# Nanobody mutations against an mRNA interferase

The nanobody covers a patch of a bacterial mRNA interferase where a loop bearing isoleucine and proline lies beside short strands and a glutamate-rich helix.

Target sequence: MGVVAKRFDVFLVNLDPTIGSEIQKTRPCVIVSPDEMNRYISTVIIAPMTTRGRIYPTRVICQFQGKDGQIVIDQIRTVDKSRLVKKIGQISQEEQREVLDILAEMFAE

Starting nanobody: EVKLVESGGGLVQPGGSLRLSCAASGGTRRPYIIGWYRQTPGKQRDLVADIDLLGGENYGDSVKGRFTISRDNTKNTVYLQMNSLKPEDTAVYYCARIDLGLRRGRFIREYYWGQGTQVTVSS

Modelled complex:
């Protein structure tokens, strides 16, 4: 609470505690919602980042804090701002363009 | 342009081991999968193993537990360690690169193939 979220910021996001076989975790996520939404609505749209899993056409290969990984656009989700723990950086300009290109191609006809 | 150069094939006795190498060069920044397929006469090329840029691995059912794929990021080279070889593993082994794209909601796959290397498992 109290953090300012801007598009393409990377935040640690506190995902819900899980039950059963799910794990409880905080993970890096990119804010992909526009700043007009980020400013005035209680939620933001995030894309999780991971160093694991298969690459996929709806994912952006990235480097963040010295590690290779991917931004998982196919798993975008809306979260309440209270889940935003801490800003830890921002993705590069090239990665920002790729995120927007993938979002556009995913939903284009 | 994508170039794939295989090496390491040969003749080996059953139960033996071989290590295949695929040196890759060229291509675009596009995400890709790279790995190994094999073909026996009269049959289609079958997946043996592949690996992506982030180290995600996939194996054919008949080689799980016996073959291991790996990648050397500094050399842009992919290796296939083949252990406990059987006569059924006899085939031409092809390195393949599959570039992945997305256009207007459609997945695009572009395949590039090496020339192949023969593996023969026999006494």
């Amino acid at each position: 609470m109290g953090v300012v979220a801007k598009r393409f910021d990377v935040f640690l996001v506190n995902l819900d505690p899980t039950i059963g076989s799910e794990i409880q975790k905080t993970r890096p996520c990119v804010i992909v919602s526009p700043d007009e939404m980020n400013r005035y609505i209680s939620t933001v749209i995030i894309a999780p980042m991971t160093t694991r899993g298969r690459i996929y056409p709806t994912r952006v290969i990235c480097q963040f804090q010295g590690k290779d990984g991917q931004i998982v656009i196919d798993q975008i989700r809306t979260v309440d701002k209270s889940r935003l723990v801490k800003k830890i950086g921002q993705i590069s300009q090239e990665e920002q363009r790729e995120v927007l290109d993938i979002l556009a191609e995913m939903f284009a006809e | 342009e994508v170039k794939l150069v295989e090496s390491g094939g040969g003749l080996v006795q059953p139960g033996g081991s071989l290590r295949l190498s695929c040196a890759a060069s060229g291509g675009t920044r596009r995400p890709y999968i790279i790995g190994w397929y094999r073909q026996t006469p009269g049959k289609q090329r079958d997946l043996v193993a592949d690996i992506d840029l982030l180290g995600g691995e996939n194996y054919g059912d008949s080689v799980k537990g016996r073959f291991t794929i790996s990648r050397d990021n500094t050399k842009n080279t992919v290796y296939l360690q083949m252990n406990s070889l059987k006569p059924e593993d006899t085939a031409v082994y092809y390195c393949a690169r599959i570039d992945l794209g997305l256009r207007r909601g459609r997945f695009i796959r572009e395949y590039y193939w090496g020339q192949g290397t023969q593996v023969t498992v026999s006494s």

All structures and binding effects here are computed, and none is measured. Each candidate mutates the template, meaning the best nanobody so far, and is compared with it.

## D52M and R103K

Binder D52, in CDR2, rests on target I55, while R103, in CDR3, grazes target E105. With D52M and R103K, is predicted binding tightened or loosened?

Greatly loosened, by the look of it. No reliable bound structure emerges, so contacts cannot show which mutation is responsible.

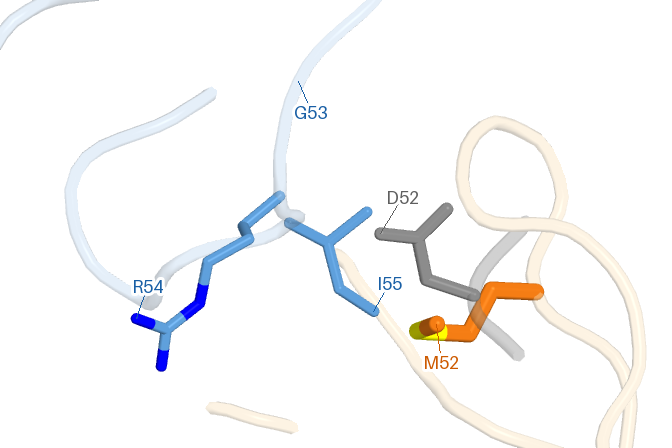
D52M near target G53, R54 and I55, with the old side chain gray, the new one orange and target residues blue. These views use one predicted model apiece and draw its polar contacts as dashes; some don't hold up in repeat predictions, and the text doesn't count them.

## D52L

Does replacing binder D52, against target I55, with leucine reduce predicted binding?

Yes, it reduces it sharply, leaving no dependable pose. Both greasy replacements fare badly, which suggests that this position needs a small polar group despite its hydrophobic neighbor.

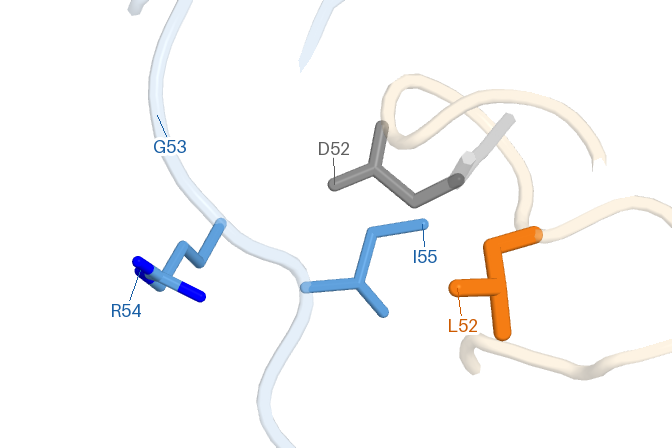
D52L near target G53, R54 and I55.

## L53I, R104Y and G105L

Binder L53 brushes target I55. In CDR3, R104 and G105 make backbone hydrogen bonds to target E105, and R104 also touches target E109. Are L53I, R104Y and G105L likely to harm binding?

Yes, they are predicted to be very harmful. The nanobody cannot be placed with confidence. Bulk at its position 105 may disturb the backbone pairing, though no mutation is isolated here.

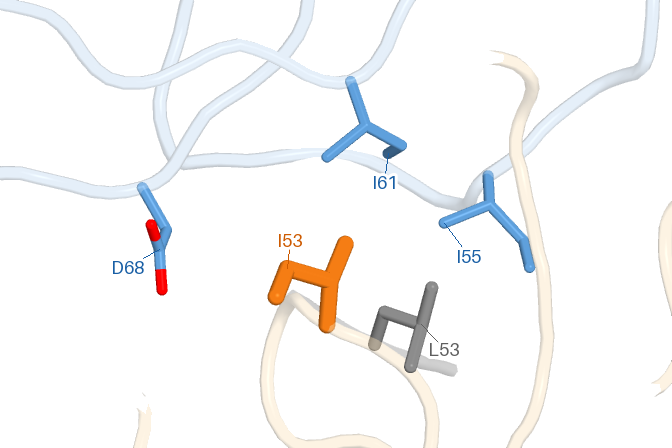
L53I near target I55, I61 and D68.

## P31K and L100V

Binder P31, in CDR1, lies against target I55 and I61, and L100, in CDR3, against target I55 and P57. True or false: P31K with L100V changes predicted binding very little.

False; predicted binding improves, and this candidate becomes the template. K31 keeps contact with target I61 and hydrogen-bonds to the target backbone at P57 and R59, while V100 retains only target P57. Salt bridges appear from binder R30 to target E94, and from binder D50 and D52 to target R54. Lysine can donate hydrogen bonds that proline cannot, a plausible contribution, although the two mutations are not separated.

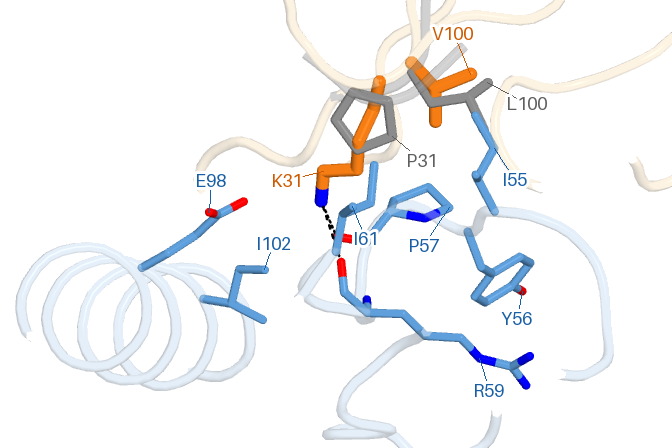
P31K and L100V among target I55, P57, R59 and I61.

## G56S

Binder G56, in CDR2, scarcely reaches target R54. With G56S, is modelled binding tightened or loosened?

Seemingly neither, so the template stays. Serine settles against target R54, but binder D52 loses its salt bridge to that arginine, perhaps cancelling the gain.

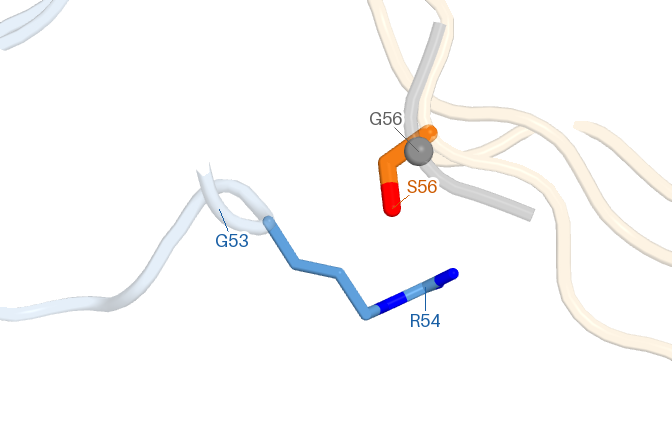
G56S beside target G53 and R54.

## G101E, R104I and F107L

Binder G101 skims target P57, R104 engages target E105 and E109, and F107 covers target Y56, P57 and T58. Do G101E, R104I and F107L reduce predicted binding?

Yes, severely, and no credible complex forms. Adding an acid and removing a base near an acidic helix could be costly, as could losing the aromatic ring.

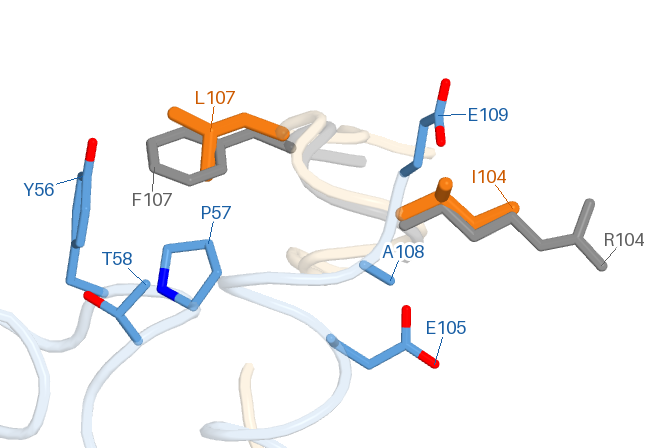
R104I and F107L with target Y56, P57, T58, E105 and E109.

## R29A, R30K and V100L

In the template, binder R29 has no lasting target contact, R30 pairs with target E94 and E98, and V100 touches target P57. Are R29A, R30K and V100L likely to harm binding?

No, they are predicted to help, and all three carry forward. K30 keeps both salt bridges and also lies against target E98, while the restored L100 meets target I55. Binder K31 gains packing against target P57, and L54 against target D68 and G69. A closer overall fit may explain the gain, but no single mutation can be credited.

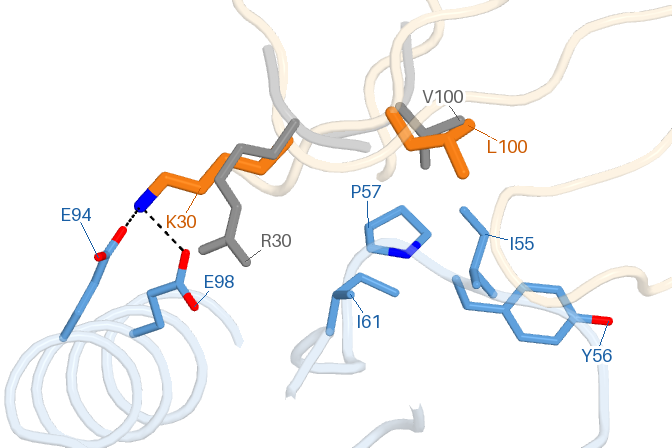
R30K and V100L with target I55, P57, E94 and E98.

## N58W

Binder N58, in CDR2, hardly touches target R54. True or false: compared with the template, N58W changes computed binding very little.

True, and the mutation is not kept. Tryptophan also only grazes the arginine, so its bulk apparently adds little. Binder L54 loses target D68, and L102 loses target P57, without evident cost.

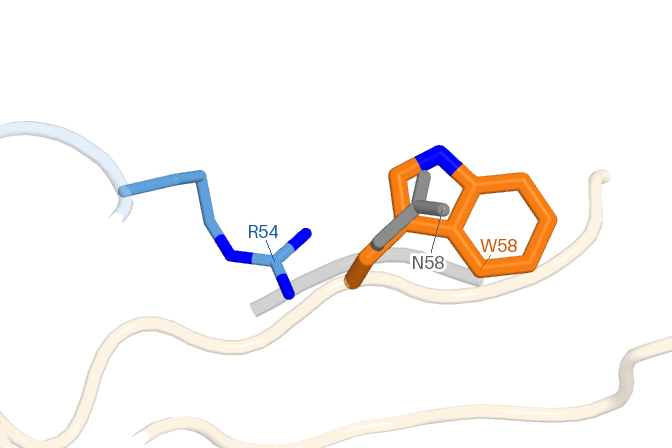
N58W near target R54.

## K30S and G105R

Binder K30 forms salt bridges with target E94 and E98, and G105 pairs backbone to backbone with target E105. With K30S and G105R, is predicted binding tightened or loosened?

Much loosened, it appears. R105 keeps the backbone pairing and adds hydrogen bonds to the target backbone at A108 and E109. However, S30 loses both salt bridges, and although binder K31 picks up target E98, binder L102 leaves target P57, T58 and I102. The new polar contacts probably cannot repay these losses.

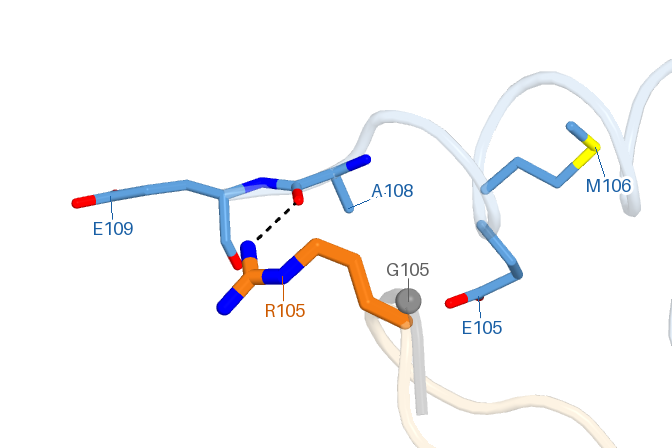
G105R beside target E105, M106, A108 and E109.

## G56S on the current template

Binder G56 now has no steady contact with the target. Does G56S reduce predicted binding?

No, it increases it, and S56 joins the template. Serine again lies against target R54, but this time no contact is lost, and binder L53 gains target I61. The value of a small mutation seems to depend on the surrounding sequence.

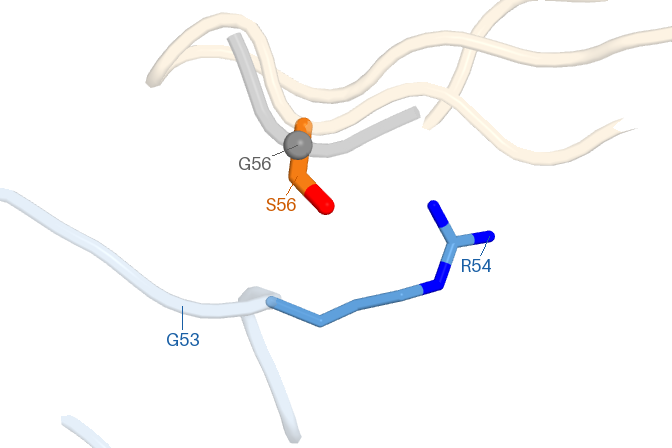
G56S with target G53 and R54.

## K31V and L102R

Binder K31 lies along target I55, P57 and I61 and bonds to the backbone of target R59. Binder L102 nestles among target P57, T58, I102, E105 and M106. Are K31V and L102R likely to harm binding?

Yes, the predicted harm is large, with no trustworthy pose. Valine cannot make lysine's side-chain hydrogen bond, and arginine brings charge into a largely hydrophobic site. Either could be responsible.

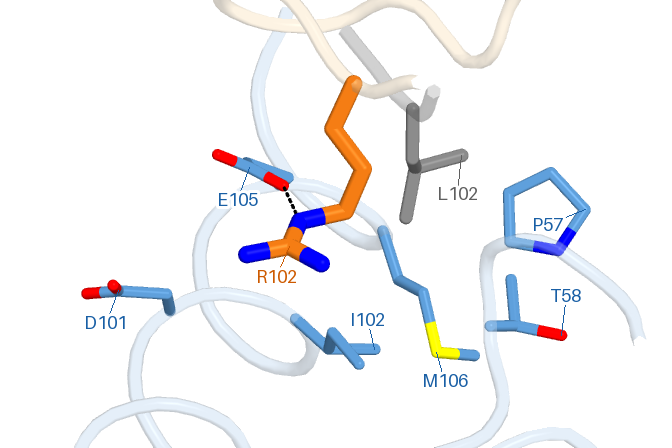
L102R among target P57, T58, I102, E105 and M106.

## G105L

Binder G105 shares a backbone hydrogen bond with target E105. True or false: G105L alone changes predicted binding very little.

False; predicted binding deteriorates greatly. Leucine touches target M106, but the hydrogen bond disappears. Binder L102 loses target P57 and M106, and R104 loses its packing against target E109. Both leucine and arginine at 105 coincide with lost L102 contacts, suggesting that glycine lets CDR3 seat closely.

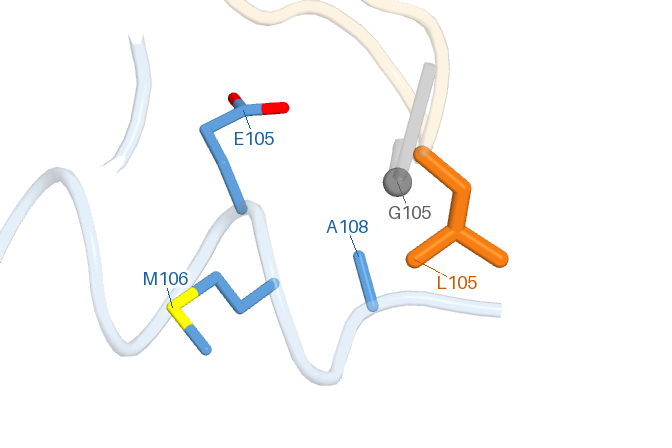
G105L beside target E105, M106 and A108.

## K31W and D50E

Binder K31 spans target I55, P57, R59 and I61, while D50, in CDR2, pairs with target R54. With K31W and D50E, is modelled binding tightened or loosened?

Loosened a great deal, with no convincing bound arrangement. Tryptophan may be too broad for lysine's place, or the longer glutamate may misalign the salt bridge.

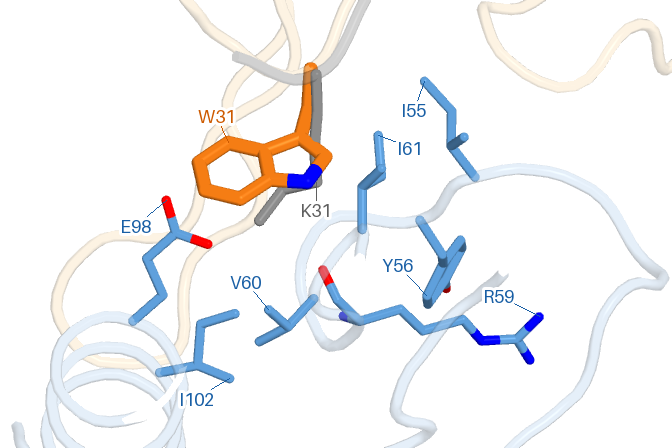
K31W near target I55, R59, I61 and E98.

## K30E and L53I

Binder K30 pairs with target E94 and E98, and L53 rests on target I55 and I61. Do K30E and L53I reduce predicted binding?

Yes, steeply. I53 keeps both contacts, but E30 holds none, and binder K31 loses target P57, R59 and I61. Binder L100 gains target Y56 and P57, while binder R109 approaches the like-charged target R54. Repulsion between E30 and the acidic helix is a likely cause, though not isolated.

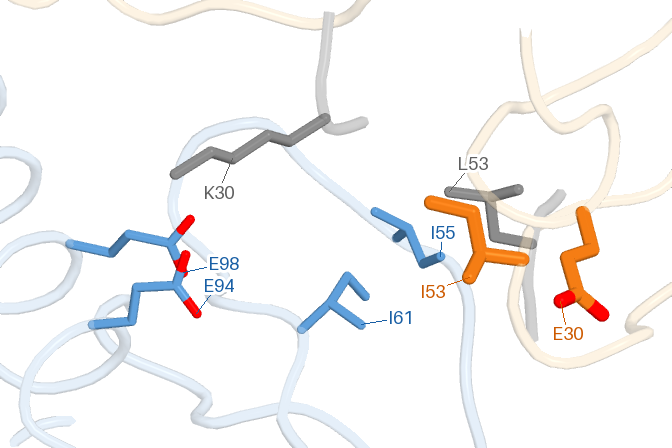
L53I and K30E with target I55, I61, E94 and E98.

## K30E and L102I

Binder K30 holds target E94 and E98, while L102 sits between the target's loop and helix. Is K30E with L102I likely to harm binding?

Yes, heavy harm is predicted. E30 again disengages, and binder K31 loses target P57 and I61. The new isoleucine retains only target P57 and M106. Charge reversal is the shared suspect, but the altered branching at binder position 102 may also matter.

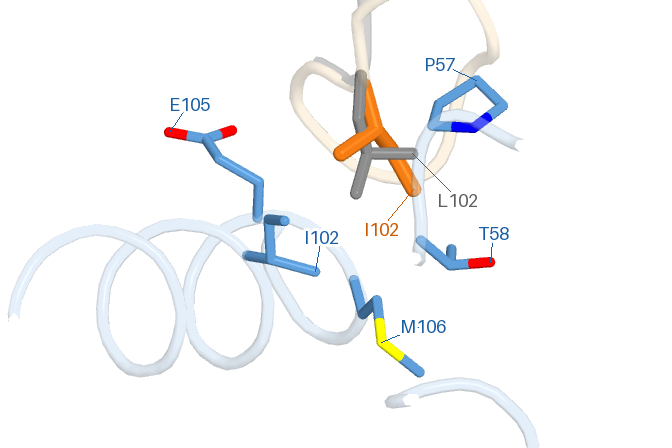
L102I among target P57, T58, I102, E105 and M106.

## L53Y, R103Q and R104L

Binder L53 contacts target I55 and I61, and R103 grazes target E105. Binder R104 bonds to that glutamate and touches target A108 and E109. True or false: L53Y, R103Q and R104L change predicted binding very little.

False; it deteriorates, though less drastically than in the other losing candidates. L104 keeps the backbone bond but loses target A108, Y53 loses target I55, and binder K31 loses target P57. Binder S56 gains a backbone hydrogen bond to target R54. Thinner packing and less positive charge near the target's glutamates may both contribute.

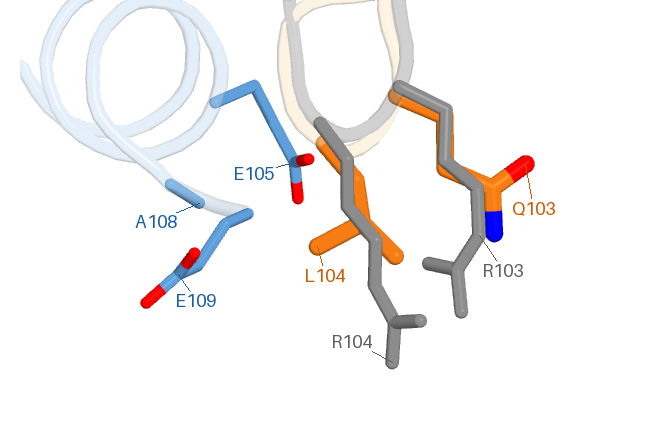
R104L and R103Q near target E105, A108 and E109.

## K30S and F107Y

Binder K30 bridges to target E94 and E98, and F107 covers target P57 and T58. With K30S and F107Y, is predicted binding tightened or loosened?

Greatly loosened, by the look of it. S30 offers only a hydrogen bond to target E98, and Y107 loses target T58, although binder R104 gains a bond to the backbone of target E109. Every candidate lacking a positive charge at 30 fares badly, which implicates the salt bridges, but each carries another mutation.

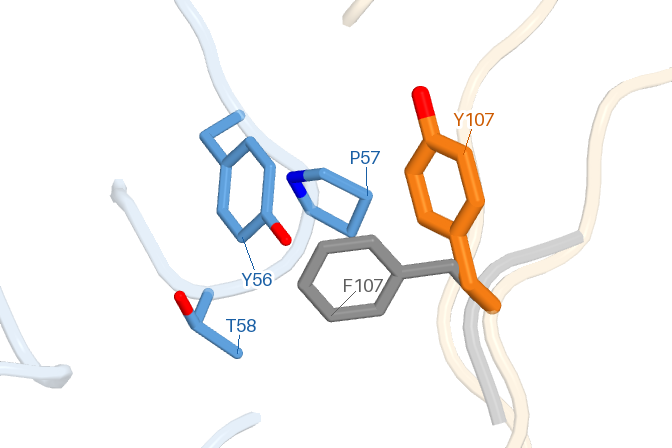
F107Y beside target Y56, P57 and T58.

## What the target wants

The best design is the template formed by the second G56S candidate: EVKLVESGGGLVQPGGSLRLSCAASGGTAKKYIIGWYRQTPGKQRDLVADIDLLGSENYGDSVKGRFTISRDNTKNTVYLQMNSLKPEDTAVYYCARIDLGLRRGRFIREYYWGQGTQVTVSS

It carries R29A, R30K, P31K and G56S. It is predicted to bind far better than the starting nanobody, with moderate confidence in the modelled interface.

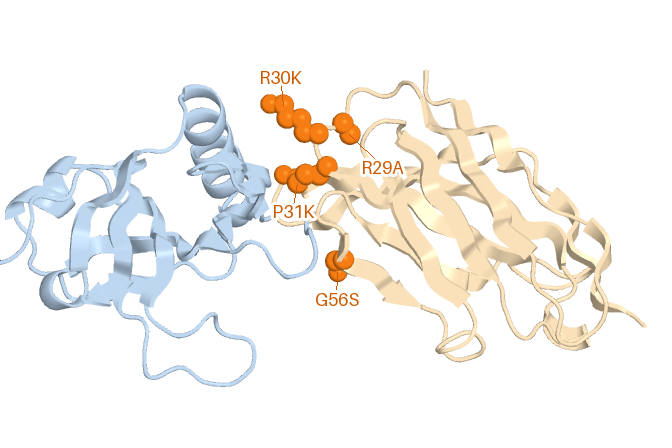
The final complex, with the target pale blue, the binder pale orange and side chains that differ from the start as orange spheres.

In CDR1, the predictions favor a positive residue at 30 facing target E94 and E98, and lysine at 31 reaching the target backbone at R59. In CDR2, they favor D50 and S56 against target R54, aspartate at 52 bonding to the backbone of target I55, and leucines at 53 and 54 around that isoleucine. In CDR3, they favor hydrophobic L100, L102 and F107 over the target's loop and helix, with R104 and G105 making backbone bonds to target E105.

The clearest things to avoid, each tested alone, are leucine at binder position 52 or 105. Combined mutations also argue against removing or reversing the charge at 30, placing valine or tryptophan at 31, and putting a charge at 102.